Side-chain swaps in a minibinder against a Hyphomicrobiales DUF2019 domain-containing protein

The starting design is a helical minibinder of 92 residues that rests mainly its third and fourth helices against the target, a DUF2019 domain-containing protein from Hyphomicrobiales. All structures and binding effects described here are computational predictions, not measurements.

Target sequence: MTRTKLASMSVPQLVELFTAIGLNQYTARMGDDIAKYNRLFDEMTLVVGELQRRAGDQRSALIKLYDHPNIQVRLAAAKKTLALAPSQARQLIEAVAGSGQPVYAGDAGMCLWALDQGIFKPA

Starting design: MTKKEVIEKFIKELREKAGLTDEKTLEKIRKFLEKEAEHKDNEEAVFNIYDFTVRVAFEVGLEGSADMSTLFDLIREFLLELFKVKEEEAKQ

Predicted complex (target, then binder):
């Protein structure tokens, strides 16, 4: 994945790529493949960076993913849009934290704790 | 303190305060933390460190014990110290 390839993609294509990465992260997490999850996290960061670079900050296009059926996709979209939609994104993260879903409830709960401690600083 | 020193302090506290006395388990945690402490995204590293440490503690039979509350407190204190050091290093 290169920045030149990302720069040539439309916003809808970038959202589809974000979604595909999130689905692959879900599979990596269910298989306890932390190294693969982290590589996919880096790829997702590049996609989000390209959306942010676009005029008007096109990360807002990820907000529609709050309703995606996959929990990793929803949680990732919320985390990546906290700076743009802090109340809506936090509400989604809180719902995941209270959901009882193994792995994901802990992920969301630690995210909220890190936000409150100033460890995670959405920009 | 350095990131390595924060990790070594945490390993000592796991042994002395949380009842994690299996040295193979502690070495597994130490090696994981050394790699993960270099991770650039704090939000992801927070969960990875929490999840790995808890799972390894369960493998040695700490689940459901009084020491689990201590374990969670130590993980949170470690994360605060670790990310304070990372933030100070980023200013340099």
């Amino acid at each position: 994945m290169t920045r030149t390839k990302l720069a040539s993609m439309s916003v809808p294509q970038l959202v589809e790529l974000f979604t595909a990465i999130g689905l692959n992260q879900y599979t990596a997490r269910m298989g306890d493949d932390i190294a693969k999850y982290n590589r996919l996290f880096d790829e997702m960061t590049l996609v989000v960076g390209e959306l942010q670079r676009r005029a008007g900050d096109q990360r807002s296009a990820l907000i529609k993913l709050y309703d995606h059926p996959n929990i990793q996709v929803r949680l990732a979209a919320a985390k990546k849009t906290l700076a743009l939609a802090p109340s809506q994104a936090r509400q989604l993260i809180e719902a995941v934290a209270g959901s009882g879903q193994p792995v994901y409830a802990g992920d969301a709960g630690m995210c909220l704790w890190a936000l409150d401690q100033g460890i995670f600083k959405p920009a | 303190m350095t990131k390595k020193e924060v990790i070594e302090k945490f390993i000592k506290e796991l042994r002395e305060k949380a009842g994690l006395t299996d040295e193979k388990t502690l070495e597994k945690i130490r090696k994981f933390l050394e790699k993960e402490a270099e991770h650039k995204d704090n939000e992801e590293a927070v969960f990875n460190i929490y999840d790995f440490t808890v799972r390894v503690a369960f493998e040695v039979g700490l689940e459901g014990s009084a020491d689990m509350s201590t374990l969670f407190d130590l993980i949170r204190e470690f994360l605060l110290e670790l990310f304070k050091v990372k933030e100070e290093e980023a200013k340099q």

Binder helix 3 runs from target R29, D32, N38 and F41 across to K79, D107, M110 and F120. Helix 4 covers target W113, Q117 and I119. Each trial alters the current lead, initially the starting design, and is compared with it. Swaps always name binder residues.

Trial 1 makes the swap Y50→T in helix 3, where the tyrosine lies against target M110. Following this swap, the binder is predicted to bind more strongly. Threonine keeps the M110 contact, and binder E43 now reaches target C111. A compact side chain may let the helix settle closer to the target. T50 is carried forward.

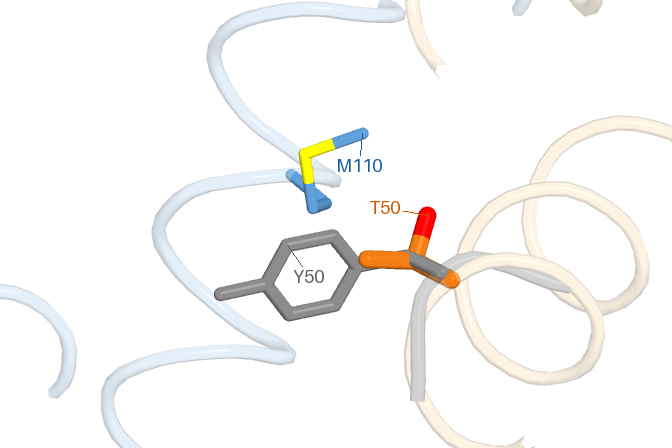
Y50→T beside target M110, with the old side chain gray, the new one orange and target residues blue. In every panel, a dashed line is a polar contact in that particular model; a bond that most other predictions lack is treated as absent in the text.

Trial 2 combines N42→P, E44→L and R55→K, all in helix 3. N42 hydrogen-bonds to the backbone of target I119, E44 touches target F41, and R55 forms a salt bridge with target D32. Adding these swaps should make binding tighter. P42 trades the hydrogen bond for contact with target F120, L44 spreads over target Y37, N38 and F41, and K55 keeps the bridge. Binder E43 also pairs with target K80 and no longer crowds the like-charged target D107. Leucine plausibly suits the aromatic patch better than a carboxylate, and proline is often comfortable at the start of a helix, but no swap is isolated. All three are kept.

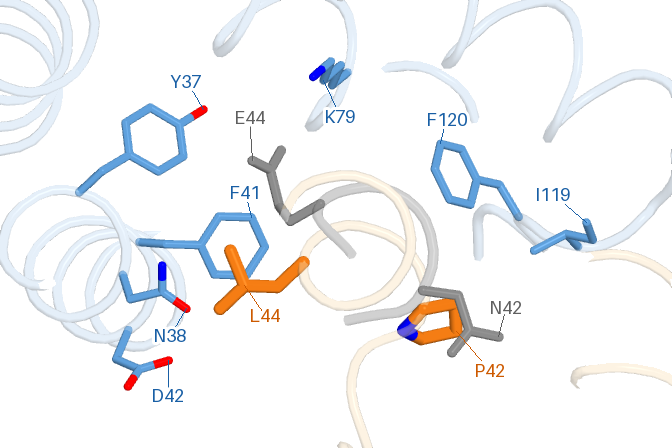
E44→L and N42→P near target Y37, N38, F41, I119 and F120.

Trial 3 tests L44→M, F47→Y and K55→H in helix 3. L44 covers the aromatic patch, F47 sits among target R29, I34, Y37 and D107, and K55 pairs with target D32. The predicted binding is greatly weakened relative to the current lead. M44 loses target Y37, Y47 hydrogen-bonds to target R29 but leaves I34, and H55 holds D32 by a hydrogen bond in place of the salt bridge. Poorer nonpolar fit, the lost charge pair or both could be responsible. The swaps are dropped.

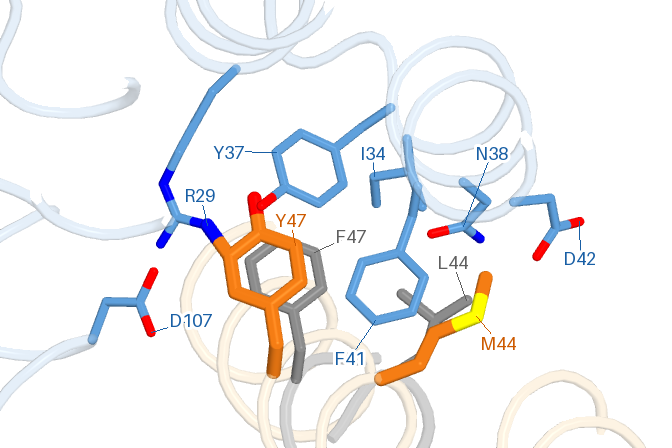
F47→Y and L44→M among target R29, I34, Y37, N38, F41 and D107.

Trial 4 pairs H39→R, in the loop before helix 3, with A45→V, within that helix. Neither old residue has a steady contact with the target. The resulting design is expected to be a tighter binder than the current lead. R39 only grazes target N38, and V45 makes no lasting contact. Elsewhere, binder F32 meets target I34 and binder V46 meets target M110, while the salt bridges from binder D51 and K55 lapse. These contacts do not clearly explain the gain, which may be indirect. Both swaps join the lead.

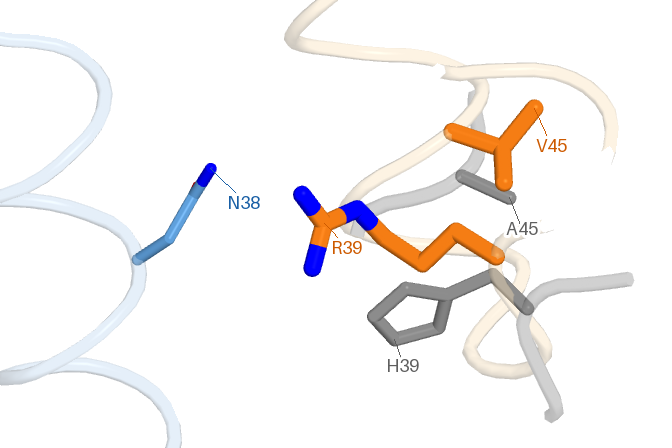
H39→R and A45→V, with target N38.

Trial 5 brings together F47→E and K55→R in helix 3 and E87→K in helix 4. F47 touches target R29, Y37, V103 and D107, K55 brushes target D32, and E87 pairs with target K121. Predicted binding stays about where it was. E47 forms salt bridges with target R29 and K79 and a hydrogen bond with Y37, but lies close to the acidic D107. R55 bridges to target D32, whereas K87 loses the target altogether. Gains and losses may cancel, and the lead is unchanged.

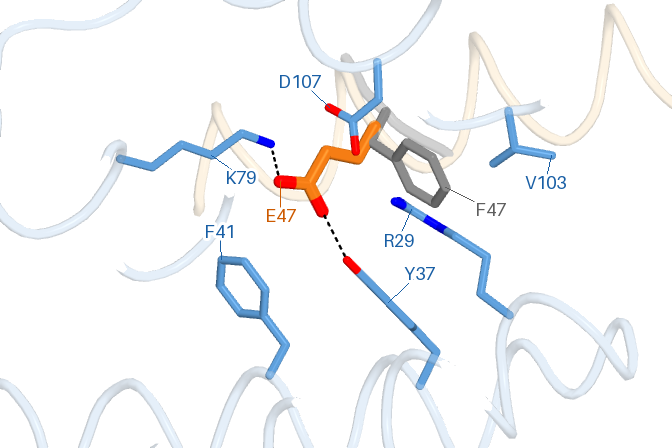
F47→E among target R29, Y37, K79, V103 and D107.

Trial 6 makes T25→S in helix 2, at a position with no steady target contact. In this variant, modelled recognition of the target is intact. Serine also stays clear of the target, so the missing methyl group probably matters little. The lead keeps T25.

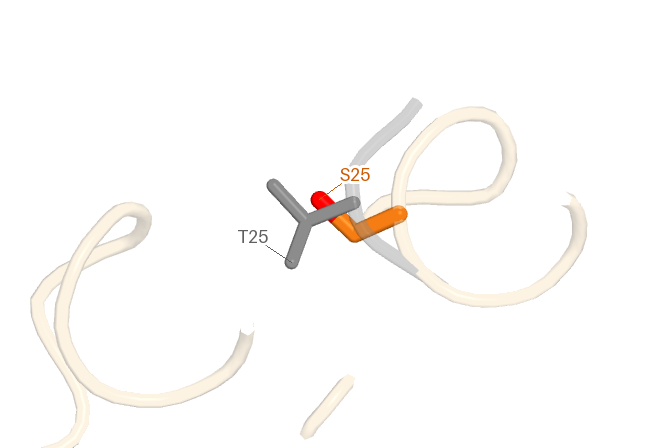
T25→S, with no target residue near enough to be drawn.

Trial 7 tries R76→K in helix 4, where arginine rests on target M110 and W113. Following the swap, the binder is predicted to bind about as strongly as before. Lysine touches the same residues, suggesting that either long, positively charged side chain can lie along the methionine and the tryptophan ring. Small contact shifts elsewhere bring no net benefit, and R76 stays.

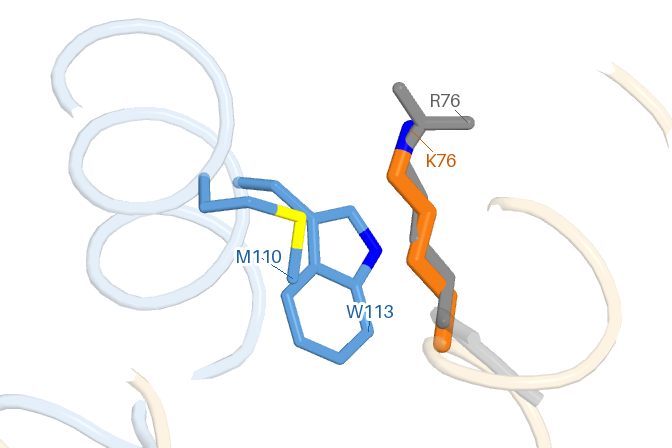
R76→K against target M110 and W113.

Trial 8 combines V46→Y and N48→Q in helix 3 with L80→R in helix 4. V46 touches target M110 and F120, N48 hydrogen-bonds to target N38, and L80 lies on target W113 and Q117. Adding these swaps should make binding much weaker. Y46 extends to target C111 and A114, Q48 keeps the hydrogen bond, and R80 hydrogen-bonds to Q117 but gives up W113. The tyrosine may be too bulky despite its added contacts, or the loss of leucine from the tryptophan may be costly. None is retained.

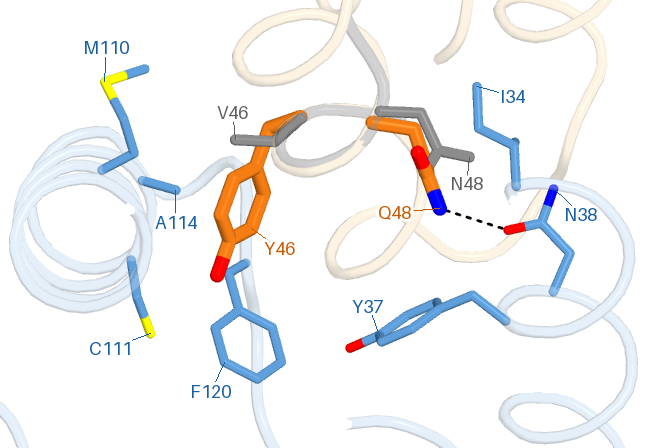
V46→Y and N48→Q near target Y37, N38, M110, C111, A114 and F120.

Trial 9 tests L44→Y in helix 3 with I75→L in helix 4. L44 spans target Y37, N38 and F41, while I75 only skims target M110. The predicted binding is weakened relative to the current lead. Y44 gains a hydrogen bond to N38 but loses Y37, and L75 remains marginal. Methionine at 44 also lost Y37, so leucine may fit this patch best, although neither replacement is tested alone. Both swaps are discarded.

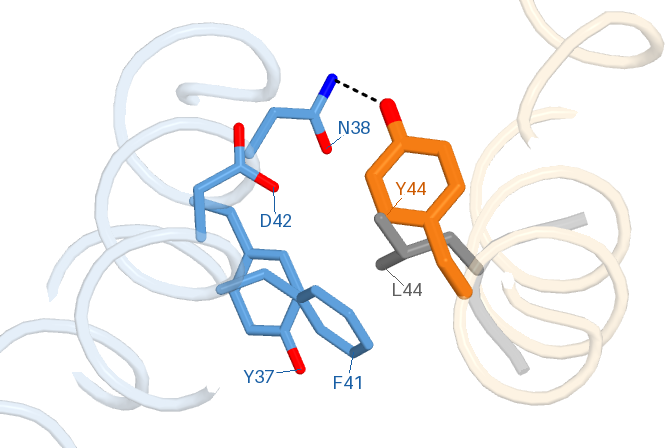
L44→Y beside target Y37, N38, F41 and D42.

Trial 10 pairs F47→Q in helix 3 with I75→A in helix 4. F47 touches target R29, Y37, V103 and D107, and I75 lies at the edge of target M110. The resulting design is expected to bind more tightly than the current lead. Q47 stays against R29 and hydrogen-bonds to Y37, while A75 is out of contact. Binder V46 reaches target A114, binder T50 reaches target G106, and binder D51 regains its bridge to R29. A neutral amide may suit this mixed-charge site by bonding to Y37, as glutamate did, without repelling D107. The smaller residue at 75 could also contribute. Both are carried forward.

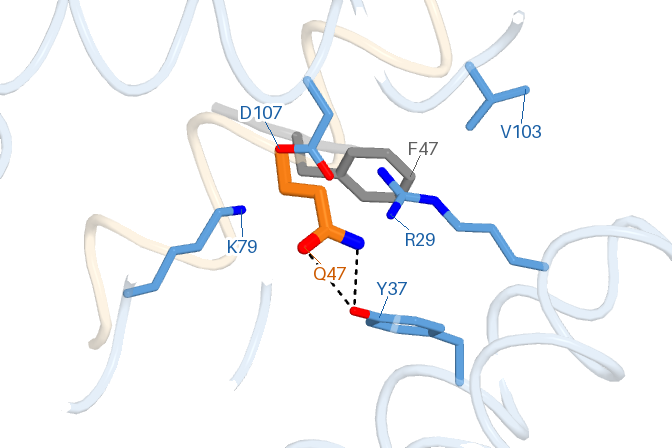
F47→Q among target R29, Y37, K79, V103 and D107.

Trial 11 makes A57→G in helix 3 and F83→H in helix 4. A57 is clear of the target, and F83 leans on target I119. Predicted binding holds roughly steady. G57 makes no contact, H83 keeps I119, and binder L80 now touches it too. Either ring seems able to cover this loop residue. The lead is unchanged.

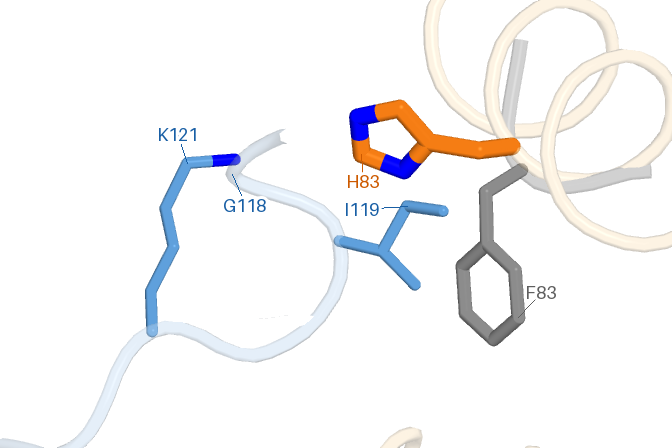
F83→H beside target G118, I119 and K121.

Trial 12 tries E36→A in helix 2, where glutamate just reaches target N38. In this variant, computed recognition of the target is much the same. Alanine loses that glancing contact, which was probably worth little. Binder R39 gains a bridge to target D42, and binder Q47 loses its hydrogen bond to target Y37, so that bond may not be essential. E36 stays.

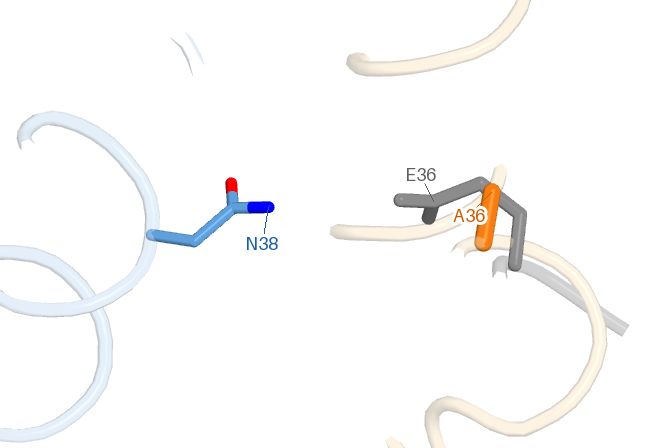
E36→A near target N38.

Trial 13 combines K55→P in helix 3 with R76→S in helix 4. K55 pairs with target D32, and R76 lies over target M110 and W113. Following these swaps, the binder is predicted to bind far more weakly. P55 has no steady contact, S76 keeps only W113, and binder T50 leaves target G106. Proline this far into a helix can distort it, and serine is probably too short to span both target residues. Either could account for the loss, and neither is kept.

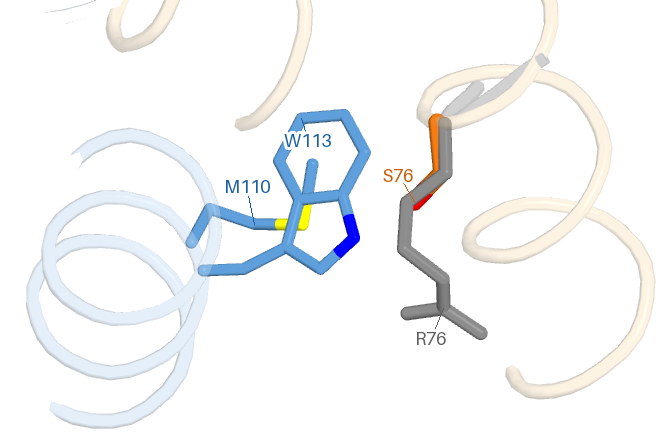
R76→S beside target M110 and W113.

Trial 14 makes V85→A in helix 4, where valine has no lasting contact with the target. This swap should make little difference to binding. Alanine likewise stays off the interface, which probably explains the tolerance. The lead keeps V85.

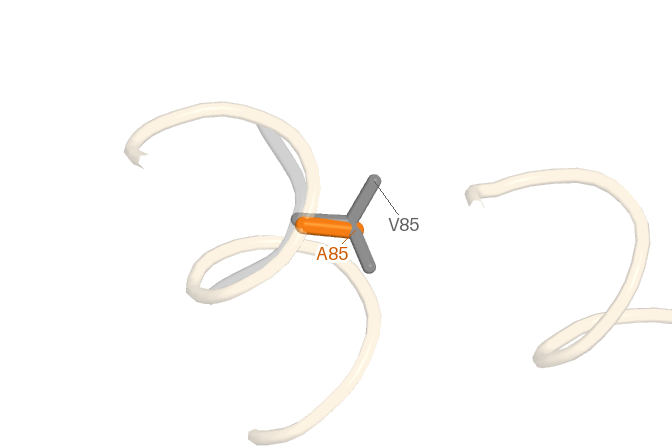
V85→A, with no target residue close enough to appear.

Trial 15 tests D41→V, in the loop before helix 3, with Q47→L. Binder D41 touches target F41, and Q47 rests on target R29 and Y37, hydrogen-bonding to the latter. The predicted binding is much weakened relative to the current lead. V41 and L47 keep the same neighbours, but the bond to Y37 is lost, as is the one from binder N48 to target N38. Leucine may suit the charged surroundings poorly, and aspartate may have been stabilising the start of helix 3. Both swaps are dropped.

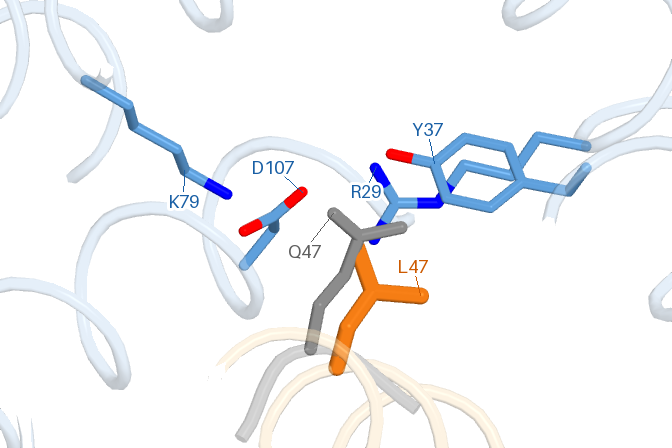
Q47→L among target R29, Y37, K79 and D107.

Trial 16 tries F52→M in helix 3, at a position without steady target contact. The resulting design is expected to bind about as tightly as the current lead. Methionine makes no contact either and seems an adequate nonpolar substitute. F52 is retained.

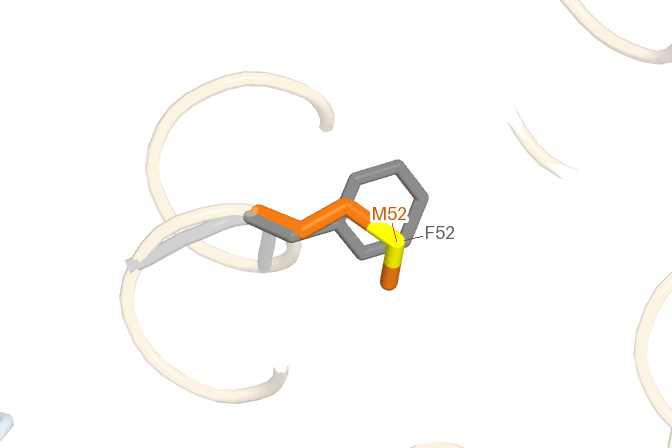
F52→M, with no target residue within drawing range.

The best design is the lead from trial 10, carrying H39→R, N42→P, E44→L, A45→V, F47→Q, Y50→T, R55→K and I75→A. It is predicted to bind far better than the starting design, and its interface is modelled with confidence.

Final design: MTKKEVIEKFIKELREKAGLTDEKTLEKIRKFLEKEAERKDPELVVQNITDFTVKVAFEVGLEGSADMSTLFDLAREFLLELFKVKEEEAKQ

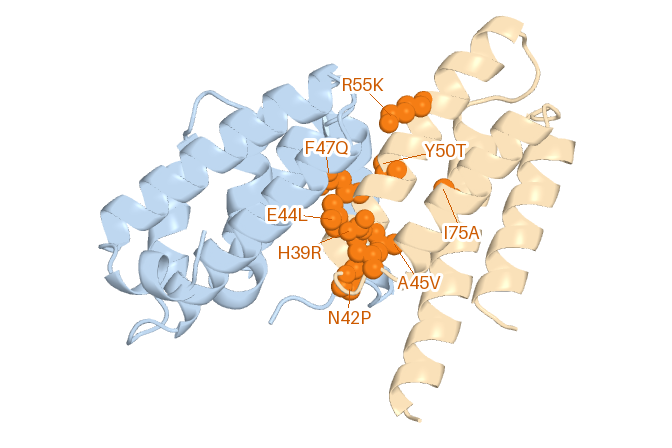
The final complex, with the target pale blue, the binder pale orange and side chains that differ from the start as orange spheres.

Against this target, the predictions favor a binder whose helix 3 presents compact side chains toward M110. Threonine at binder position 50 is the only gain traced to a single swap, and valine at 46 lies alongside it. They also favor leucine at 44 on target Y37 and F41, and neutral, polar glutamine at 47 against target R29 and Y37. Around these, binder N48 hydrogen-bonds to target N38, and binder E43, D51 and K55 pair with target K80, R29 and D32, respectively, although such bridges come and go without consistently tracking the outcome.

On helix 4, the predictions favor arginine or lysine at 76 over target M110 and W113, the leucines at 79 and 80 on W113, and phenylalanine or histidine at 83 on target I119. The changes to avoid, each seen only in combination, are tyrosine at 44, 46 or 47, methionine at 44, leucine at 47, valine at 41, histidine or proline at 55, serine at 76 and arginine at 80. An added hydrogen bond or a larger side chain is not by itself enough to improve predicted binding.